Engineer: Which surface of the target does the binder cover?

Analyst: The target is an acyl-CoA thioesterase from Bacteroidia, or possibly one domain of it; such enzymes split the thioester bond of acyl-CoA. The surface in question is mostly strand edges and loops, with one helix residue. Small greasy side chains, largely valine, isoleucine and alanine, sit among charged ones, most of them positive. A binder therefore has to offer both greasy contact and well-placed polar groups. None of this is measured: the structures are modelled, and every effect on binding is a prediction drawn from them.

Engineer: These are the two chains, each numbered from its first residue.

Target sequence: MKDYFFELKMKVRDYECDAQGIVNNANYQHYMEHTRHEFILYRGIRFSELHEQGIDPVVARIALEYKSPLKGGDEFISKLNVRKEGIRYVFEQDIYRAEDERLCVKAVVECVCVIKGRLGTHEMFDKILE

Starting binder, 81 residues: EEIELSESQELKAADVLKKYLKKKGVDEQSNFLTVKIFLRIVKKNGGKISKEDLFEFGKVVADLEPSEVTELWDFFKKLAQ

Predicted structure:
Amino acid sequence: MKDYFFELKMKVRDYECDAQGIVNNANYQHYMEHTRHEFILYRGIRFSELHEQGIDPVVARIALEYKSPLKGGDEFISKLNVRKEGIRYVFEQDIYRAEDERLCVKAVVECVCVIKGRLGTHEMFDKILE
Amino acid sequence: EEIELSESQELKAADVLKKYLKKKGVDEQSNFLTVKIFLRIVKKNGGKISKEDLFEFGKVVADLEPSEVTELWDFFKKLAQ
Repeated sequence: MKDYFFELKMKVRDYECDAQGIVNNANYQHYMEHTRHEFILYRGIRFSELHEQGIDPVVARIALEYKSPLKGGDEFISKLNVRKEGIRYVFEQDIYRAEDERLCVKAVVECVCVIKGRLGTHEMFDKILE
Repeated sequence: EEIELSESQELKAADVLKKYLKKKGVDEQSNFLTVKIFLRIVKKNGGKISKEDLFEFGKVVADLEPSEVTELWDFFKKLAQ
């Protein structure tokens, strides 16, 4: 069983679906972005503090595997881990349907920090690794 | 070694990078994100870009070989002239 640093229960909204009631693929990235933002807050990092320090975390690469679709009204659990590979922060993000815990989407999201115009790392942001 | 790009030259440099990544077979989403990061770095430096920073960007963000980054650097130097 995979150990996760953080999880968030969410619900599919009707406007996130196509005409057949199935979640549009682009919205999975939105769910994952929201989860990363909530995780950062959970680790005690304020976005205003990141801005003041000139720390700009940005997505460099994202890869998704669509296993099973979510539909309108579904509740799901958005889970993540993060590790550091050099100056890359690698988020492993998986989405599970809440009803039956079926794996719906697997993702790897690679982020870097731009700090005052240079790629780098910062101890404030590294709190996400603790 | 450092160059300085005007705002219009920054856009031309971004276009060069975009076309290079497309030719290399990089998918549209990865290309877009890579170019976005490039522009953010250059803008935060007031249009200045060092050779060392471009090599680190190429390695970490763009997955480019040193020879590929050298080729881009040479194009960017010509743009800055």

The first trial makes two substitutions in the binder's helix 3: D to E at position 53 and K to W at position 59. What do they do?

Analyst: The pair is less likely to bind than the start, by the model, so the start remains the best design so far. The contacts can't say why. Neither the start nor the variant has a pose clear enough to trust, so the roles of D53 and K59 can't be read here. E keeps D's negative charge on a longer side chain, while W replaces a positive charge with a large aromatic ring, but the trial doesn't separate the two.

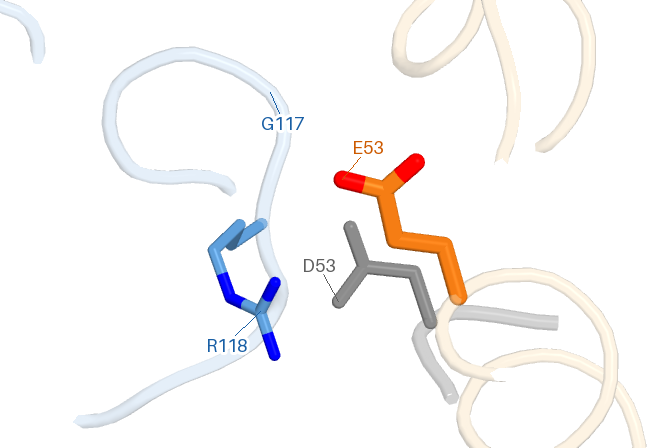
D to E at position 53, with the old side chain in gray, the new one in orange, and the target's G117 and R118 in blue. The close-ups each come from a single predicted structure, whose polar contacts are dashed; a bond that most other predictions lack is treated as absent in the text.

Engineer: The next trial returns to the start and changes helix 2: S to N at position 30 and I to M at position 41.

Analyst: By the model, this version is far more likely to bind, and both substitutions are carried forward. The start gives no reliable contacts for S30 or I41. Now the binder's N30 lies against the target's R61 and hydrogen-bonds to the backbone of I62, while M41 rests on V114, G117 and L119. A likely reason is that N brings a polar group that can pair with exposed backbone and M brings a long greasy side chain, though the trial doesn't show how much each contributes.

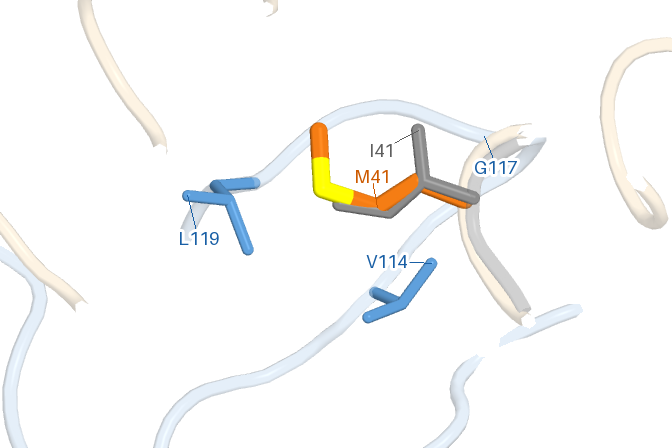
I to M at position 41, beside the target's V114, G117 and L119.

Engineer: Still in helix 2, what happens with L to N at position 33?

Analyst: It is predicted to be less likely to bind, so L33 stays. In the best design so far, L33 sits against the target's A60 and R61. N33 makes only faint contact with V59 and A60 and loses R61. The probable cause is polarity: N is less greasy than L and gains no hydrogen bond here to make up for it.

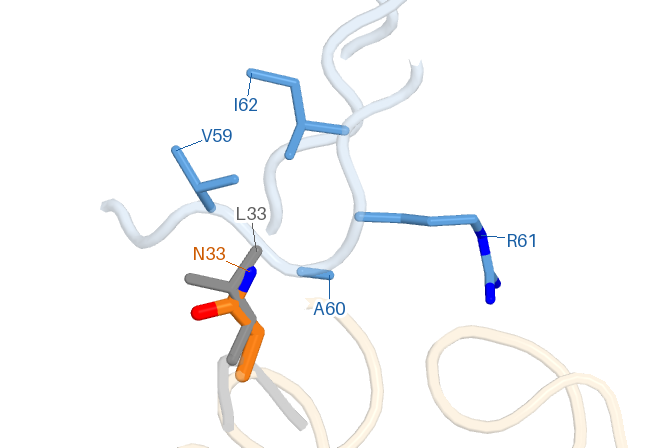
L to N at position 33, with the target's V59, A60, R61 and I62.

Engineer: Suppose position 33 goes from L to A instead, together with V to I at position 61 in helix 3.

Analyst: The model rates this pair far less likely to bind, and it is dropped. Before the change, L33 covers the target's A60 and R61, and V61 covers V112 and L119. Afterwards the pose can no longer be trusted, so neither set of contacts can be counted on. A is much smaller than L, which may leave the patch at A60 poorly filled. The extra bulk of I61 could also matter, and the trial can't divide the blame.

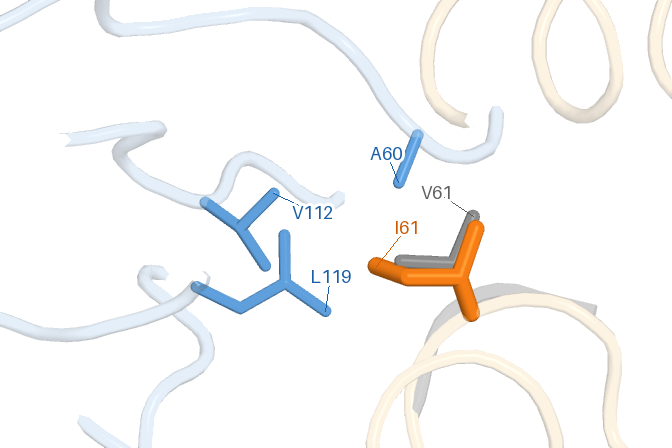
V to I at position 61, near the target's A60, V112 and L119.

Engineer: Now a single substitution in helix 3: E to F at position 56.

Analyst: This one comes out less likely to bind, by the model, and E56 is kept. Oddly, the residue's own contacts don't change: E56 and F56 both lie against the target's I87 and L119. Nearby, the binder's F57 gains contact with L119, but D53 loses its contact with R118. One plausible reading is that the binder misses E's negative charge on a surface with several positive side chains.

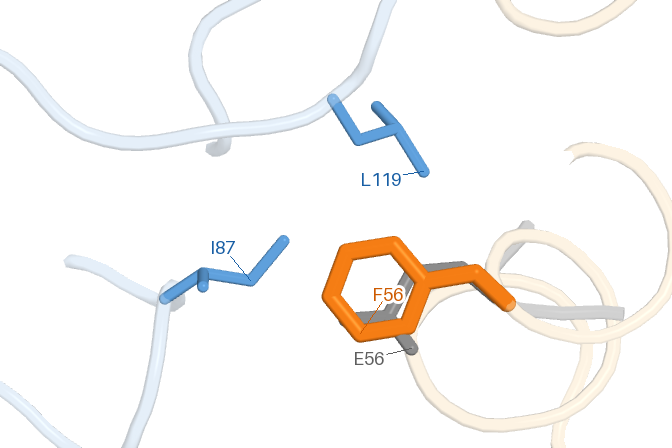
E to F at position 56, with the target's I87 and L119.

Engineer: Back to position 33, this time L to E.

Analyst: The prediction is a large drop: far less likely to bind than the best design so far, which is unchanged. L33's hold on the target's A60 and R61 is gone, and no dependable pose replaces it. E could in principle attract the positive R61, but that evidently isn't enough in the model. The likelier problem is a charged group placed where the binder had a greasy one.

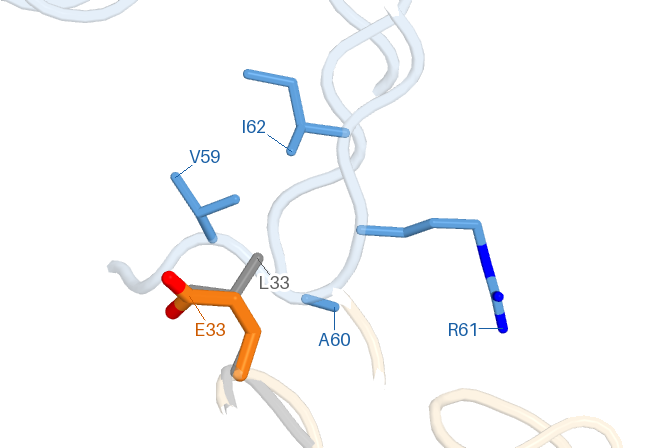
L to E at position 33, with the target's V59, A60, R61 and I62.

Engineer: What if both helix 2 positions are cut back, N to A at position 30 and M to A at position 41?

Analyst: The doubly trimmed design is far less likely to bind, by the model, and N30 and M41 both stay. N30 had been touching the target's R61 and hydrogen-bonding to the backbone of I62; M41 had been covering V114, G117 and L119. With A at both places, the pose is no longer reliable. A is too small to reach as far as M and has no polar group to replace N's, which probably explains the loss. The two positions matter as a pair, but their shares remain unknown.

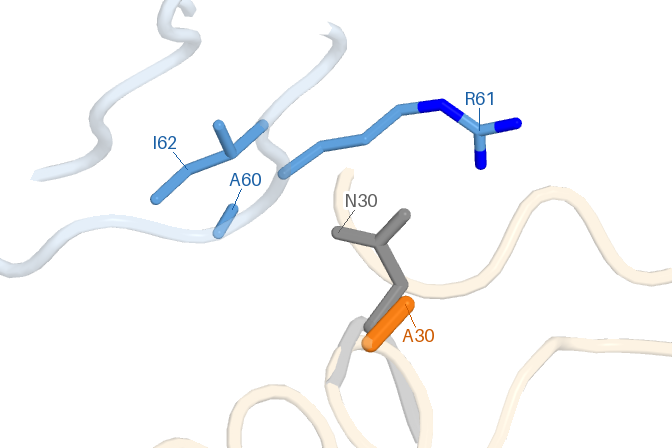
N to A at position 30, with the variant laid onto the earlier design's pose, near the target's A60, R61 and I62.

Engineer: The next two lie elsewhere: L to F at position 5, in a loop, and E to Q at position 10, in helix 1.

Analyst: Together they make the design more likely to bind, by the model, and both are carried forward. Neither position has a lasting contact with the target before or after, so the interface doesn't explain the gain. F adds an aromatic ring and Q removes a negative charge, but which one helps, and how, stays open.

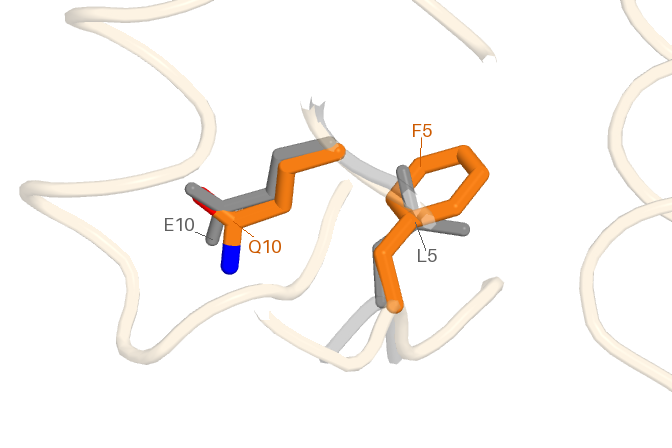
L to F at position 5 and E to Q at position 10, with no target residue close enough to be drawn.

Engineer: On that new best design, try L to N at position 33 again, now with M to I at position 41.

Analyst: Far less likely to bind, the model says, so L33 and M41 remain. N33 again touches the target only faintly, at V59, A60 and I62, where L33 had sat firmly on A60 and R61. I41 keeps V114 and L119 but gives up G117. The binder's N45 gains a hydrogen bond to the backbone of G117 and contact with it, while D53 loses R118. N33 alone had a smaller predicted cost, which hints that I41 adds harm, perhaps because I is shorter than M. The comparison is indirect, since the loop and helix 1 changes came in between.

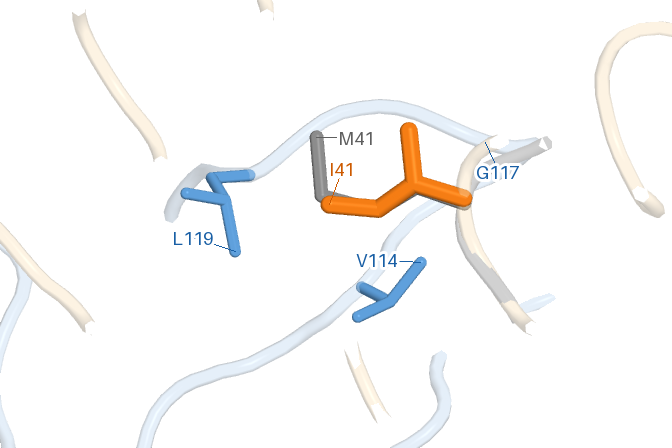
M to I at position 41, with the target's V114, G117 and L119.

Engineer: Next, K to Q at position 44, further along helix 2.

Analyst: The design becomes more likely to bind, by the model, and Q44 is carried forward. K44 had formed a salt bridge with the target's D56. Q44 gives that up for a hydrogen bond to the same D56, adds hydrogen bonds to the backbone of K116 and G117, and lies against K116. The gain probably comes from swapping a positive charge, which would repel K116, for a neutral polar group that can serve several partners.

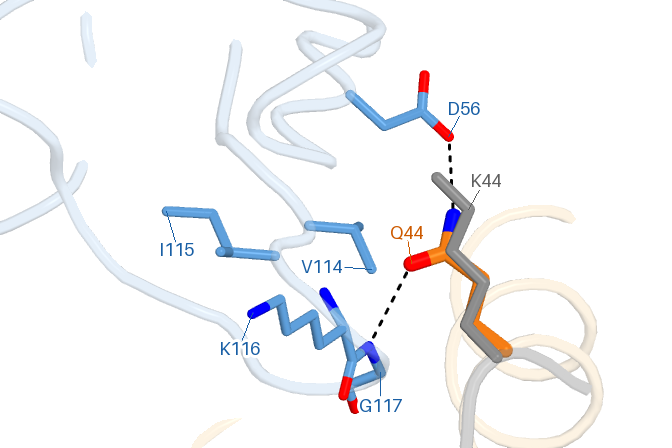
K to Q at position 44, among the target's D56, V114, I115, K116 and G117.

Engineer: And S to D at position 67, in helix 4?

Analyst: There is hardly any change: the variant is about as likely to bind, by the model, and S67 is retained. Neither S67 nor D67 has a steady contact with the target. Adding a negative charge this far from the interface seems to matter little.

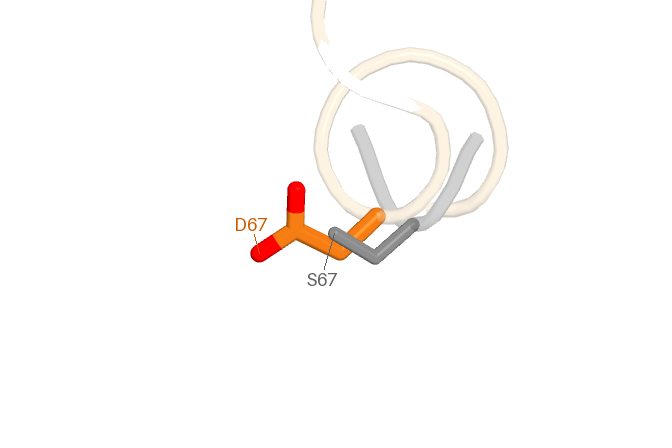
S to D at position 67, with no target residue close enough to be drawn.

Engineer: Then a pair: D to A at position 15 in helix 1 and K to R at position 36 in helix 2.

Analyst: This pair is predicted to be more likely to bind, and both substitutions join the best design so far. Position 15 has no steady target contact either way. K36 had none, and R36 only grazes the target's V59. Meanwhile the hydrogen bond from the binder's V60 backbone to R88 disappears. One faint contact gained and one hydrogen bond lost don't account for the improvement, and the two changes can't be told apart.

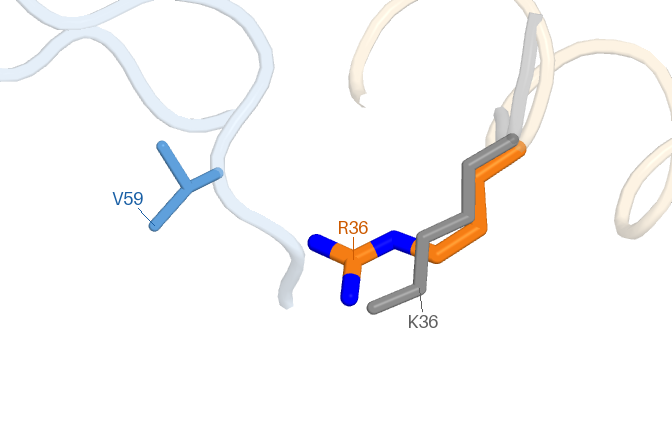
K to R at position 36, with the target's V59.

Engineer: V60 is in helix 3. What does V to P at position 60 do?

Analyst: It makes the design far less likely to bind, by the model, so V60 stays. P60 still touches the target's I87 and R88, just as V60 did. The damage shows in its neighbors: E56 loses I87 and L119, and V61 loses L119, although F57 picks up L119. Proline fits poorly inside a helix, so the probable fault is a disturbed helix 3 rather than a lost side chain.

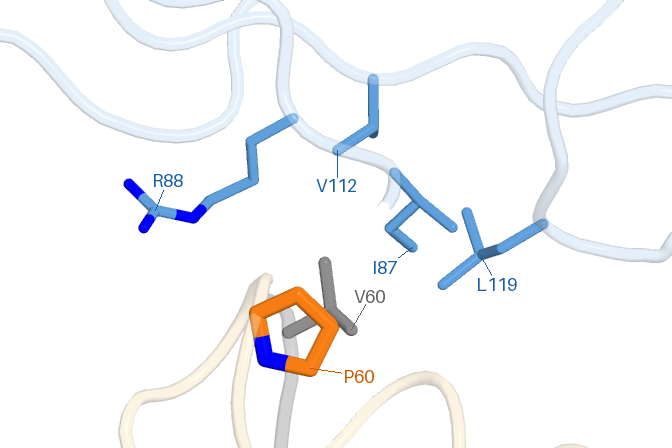
V to P at position 60, with the target's I87, R88, V112 and L119.

Engineer: Another pair: Q to G at position 29 in helix 2, and D to E at position 53 in helix 3.

Analyst: Far less likely to bind, by the model, and neither is kept. The binder's Q29 had hydrogen-bonded to the target's own Q29 and rested on I62; G29 has no lasting contact. E53, by contrast, keeps both the salt bridge and the packing that D53 has with R118. The visible loss is therefore at position 29, where G has no side chain to offer, but the trial doesn't clear E53 of blame.

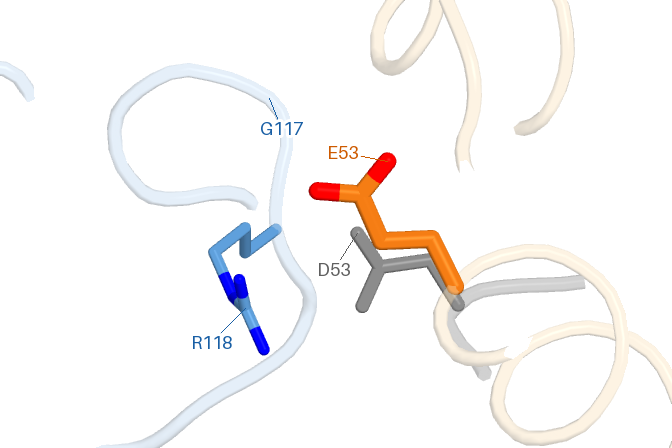
D to E at position 53, with the target's G117 and R118.

Engineer: Now Q back to K at position 44, along with E to R at position 56.

Analyst: The combination is far less likely to bind, by the model, and is set aside. Q44 had bonded to the target's D56 and to the backbone of K116 and G117, and had lain against V114 and K116. K44 merely brushes K116 and G117. R56 keeps E56's contacts with I87 and L119. Both changes add positive charge near a target surface that already has plenty, a reasonable explanation, though the trial doesn't split the cost between them.

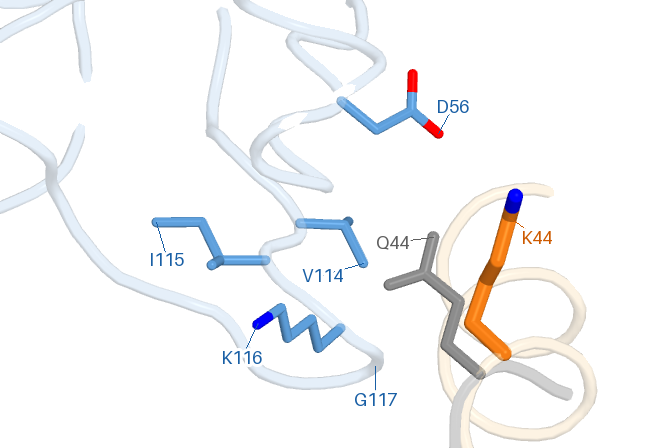
Q to K at position 44, with the target's D56, V114, I115, K116 and G117.

Engineer: And E to K at position 65, in a loop?

Analyst: The prediction barely moves, leaving the design about as likely to bind, and E65 stays. The residue has no steady target contact before or after, so even a reversed charge has little to act on.

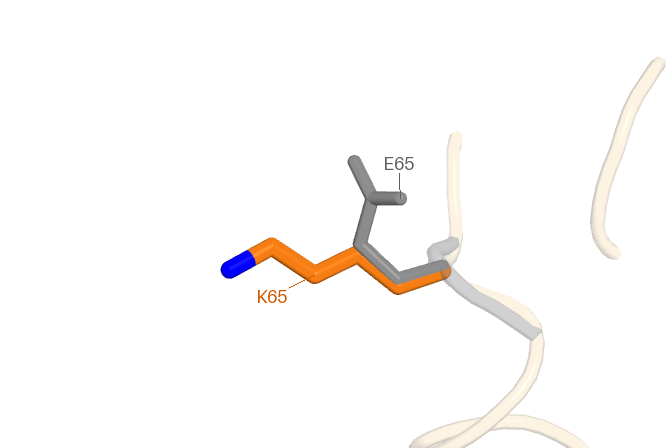
E to K at position 65, with no target residue close enough to be drawn.

Engineer: Which design comes out on top?

Analyst: The one that gained A15 and R36. It differs from the start by L5F, E10Q, D15A, S30N, K36R, I41M and K44Q, and is far more likely to bind than the start, by the model.

Final binder: EEIEFSESQQLKAAAVLKKYLKKKGVDEQNNFLTVRIFLRMVKQNGGKISKEDLFEFGKVVADLEPSEVTELWDFFKKLAQ

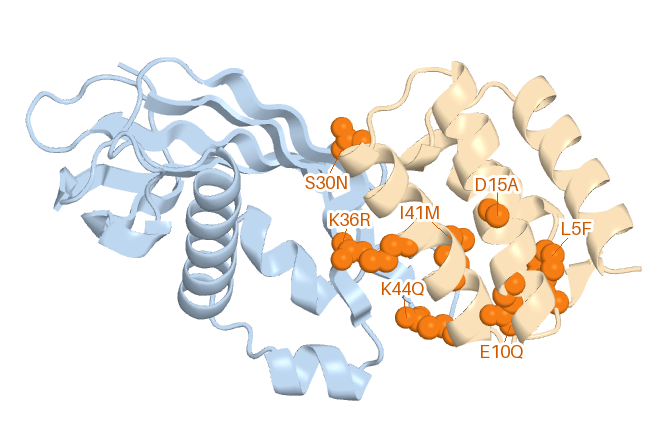
The whole final complex, with the target in pale blue, the binder in pale orange, and the side chains that differ from the start as orange spheres.

Engineer: So what does this target want from a binder?

Analyst: The predictions favor a binder that lays helices 2 and 3 on the surface. In helix 2, position 33 wants a greasy side chain as large as L over A60 and R61; N and E both do worse there, and A fails in a pair. Position 41 favors long, flexible M across V114, G117 and L119. Position 30 suits N, which reaches the backbone of I62, though N30 and M41 were gained and trimmed together. Position 44 favors neutral, polar Q, near both D56 and K116. Q29 appears useful, with the doubt that its loss came alongside another change. I37, on V58 and A60, and R40, paired with D56, also belong to the modelled interface but are untested.

In helix 3, position 56 favors negative E: F does worse, and R fails in a pair, even though both keep its contacts. D53 pairs with R118, and E can make the same contacts, but its effect is never isolated. V60 and V61 supply greasy contact, and proline at 60 is best avoided. Away from the interface, some paired changes help for reasons the contacts don't reveal, while single charge changes at 65 and 67 hardly matter. Above all, the predictions warn against polar or charged groups at position 33, and against extra positive charge facing K116 and its neighbors.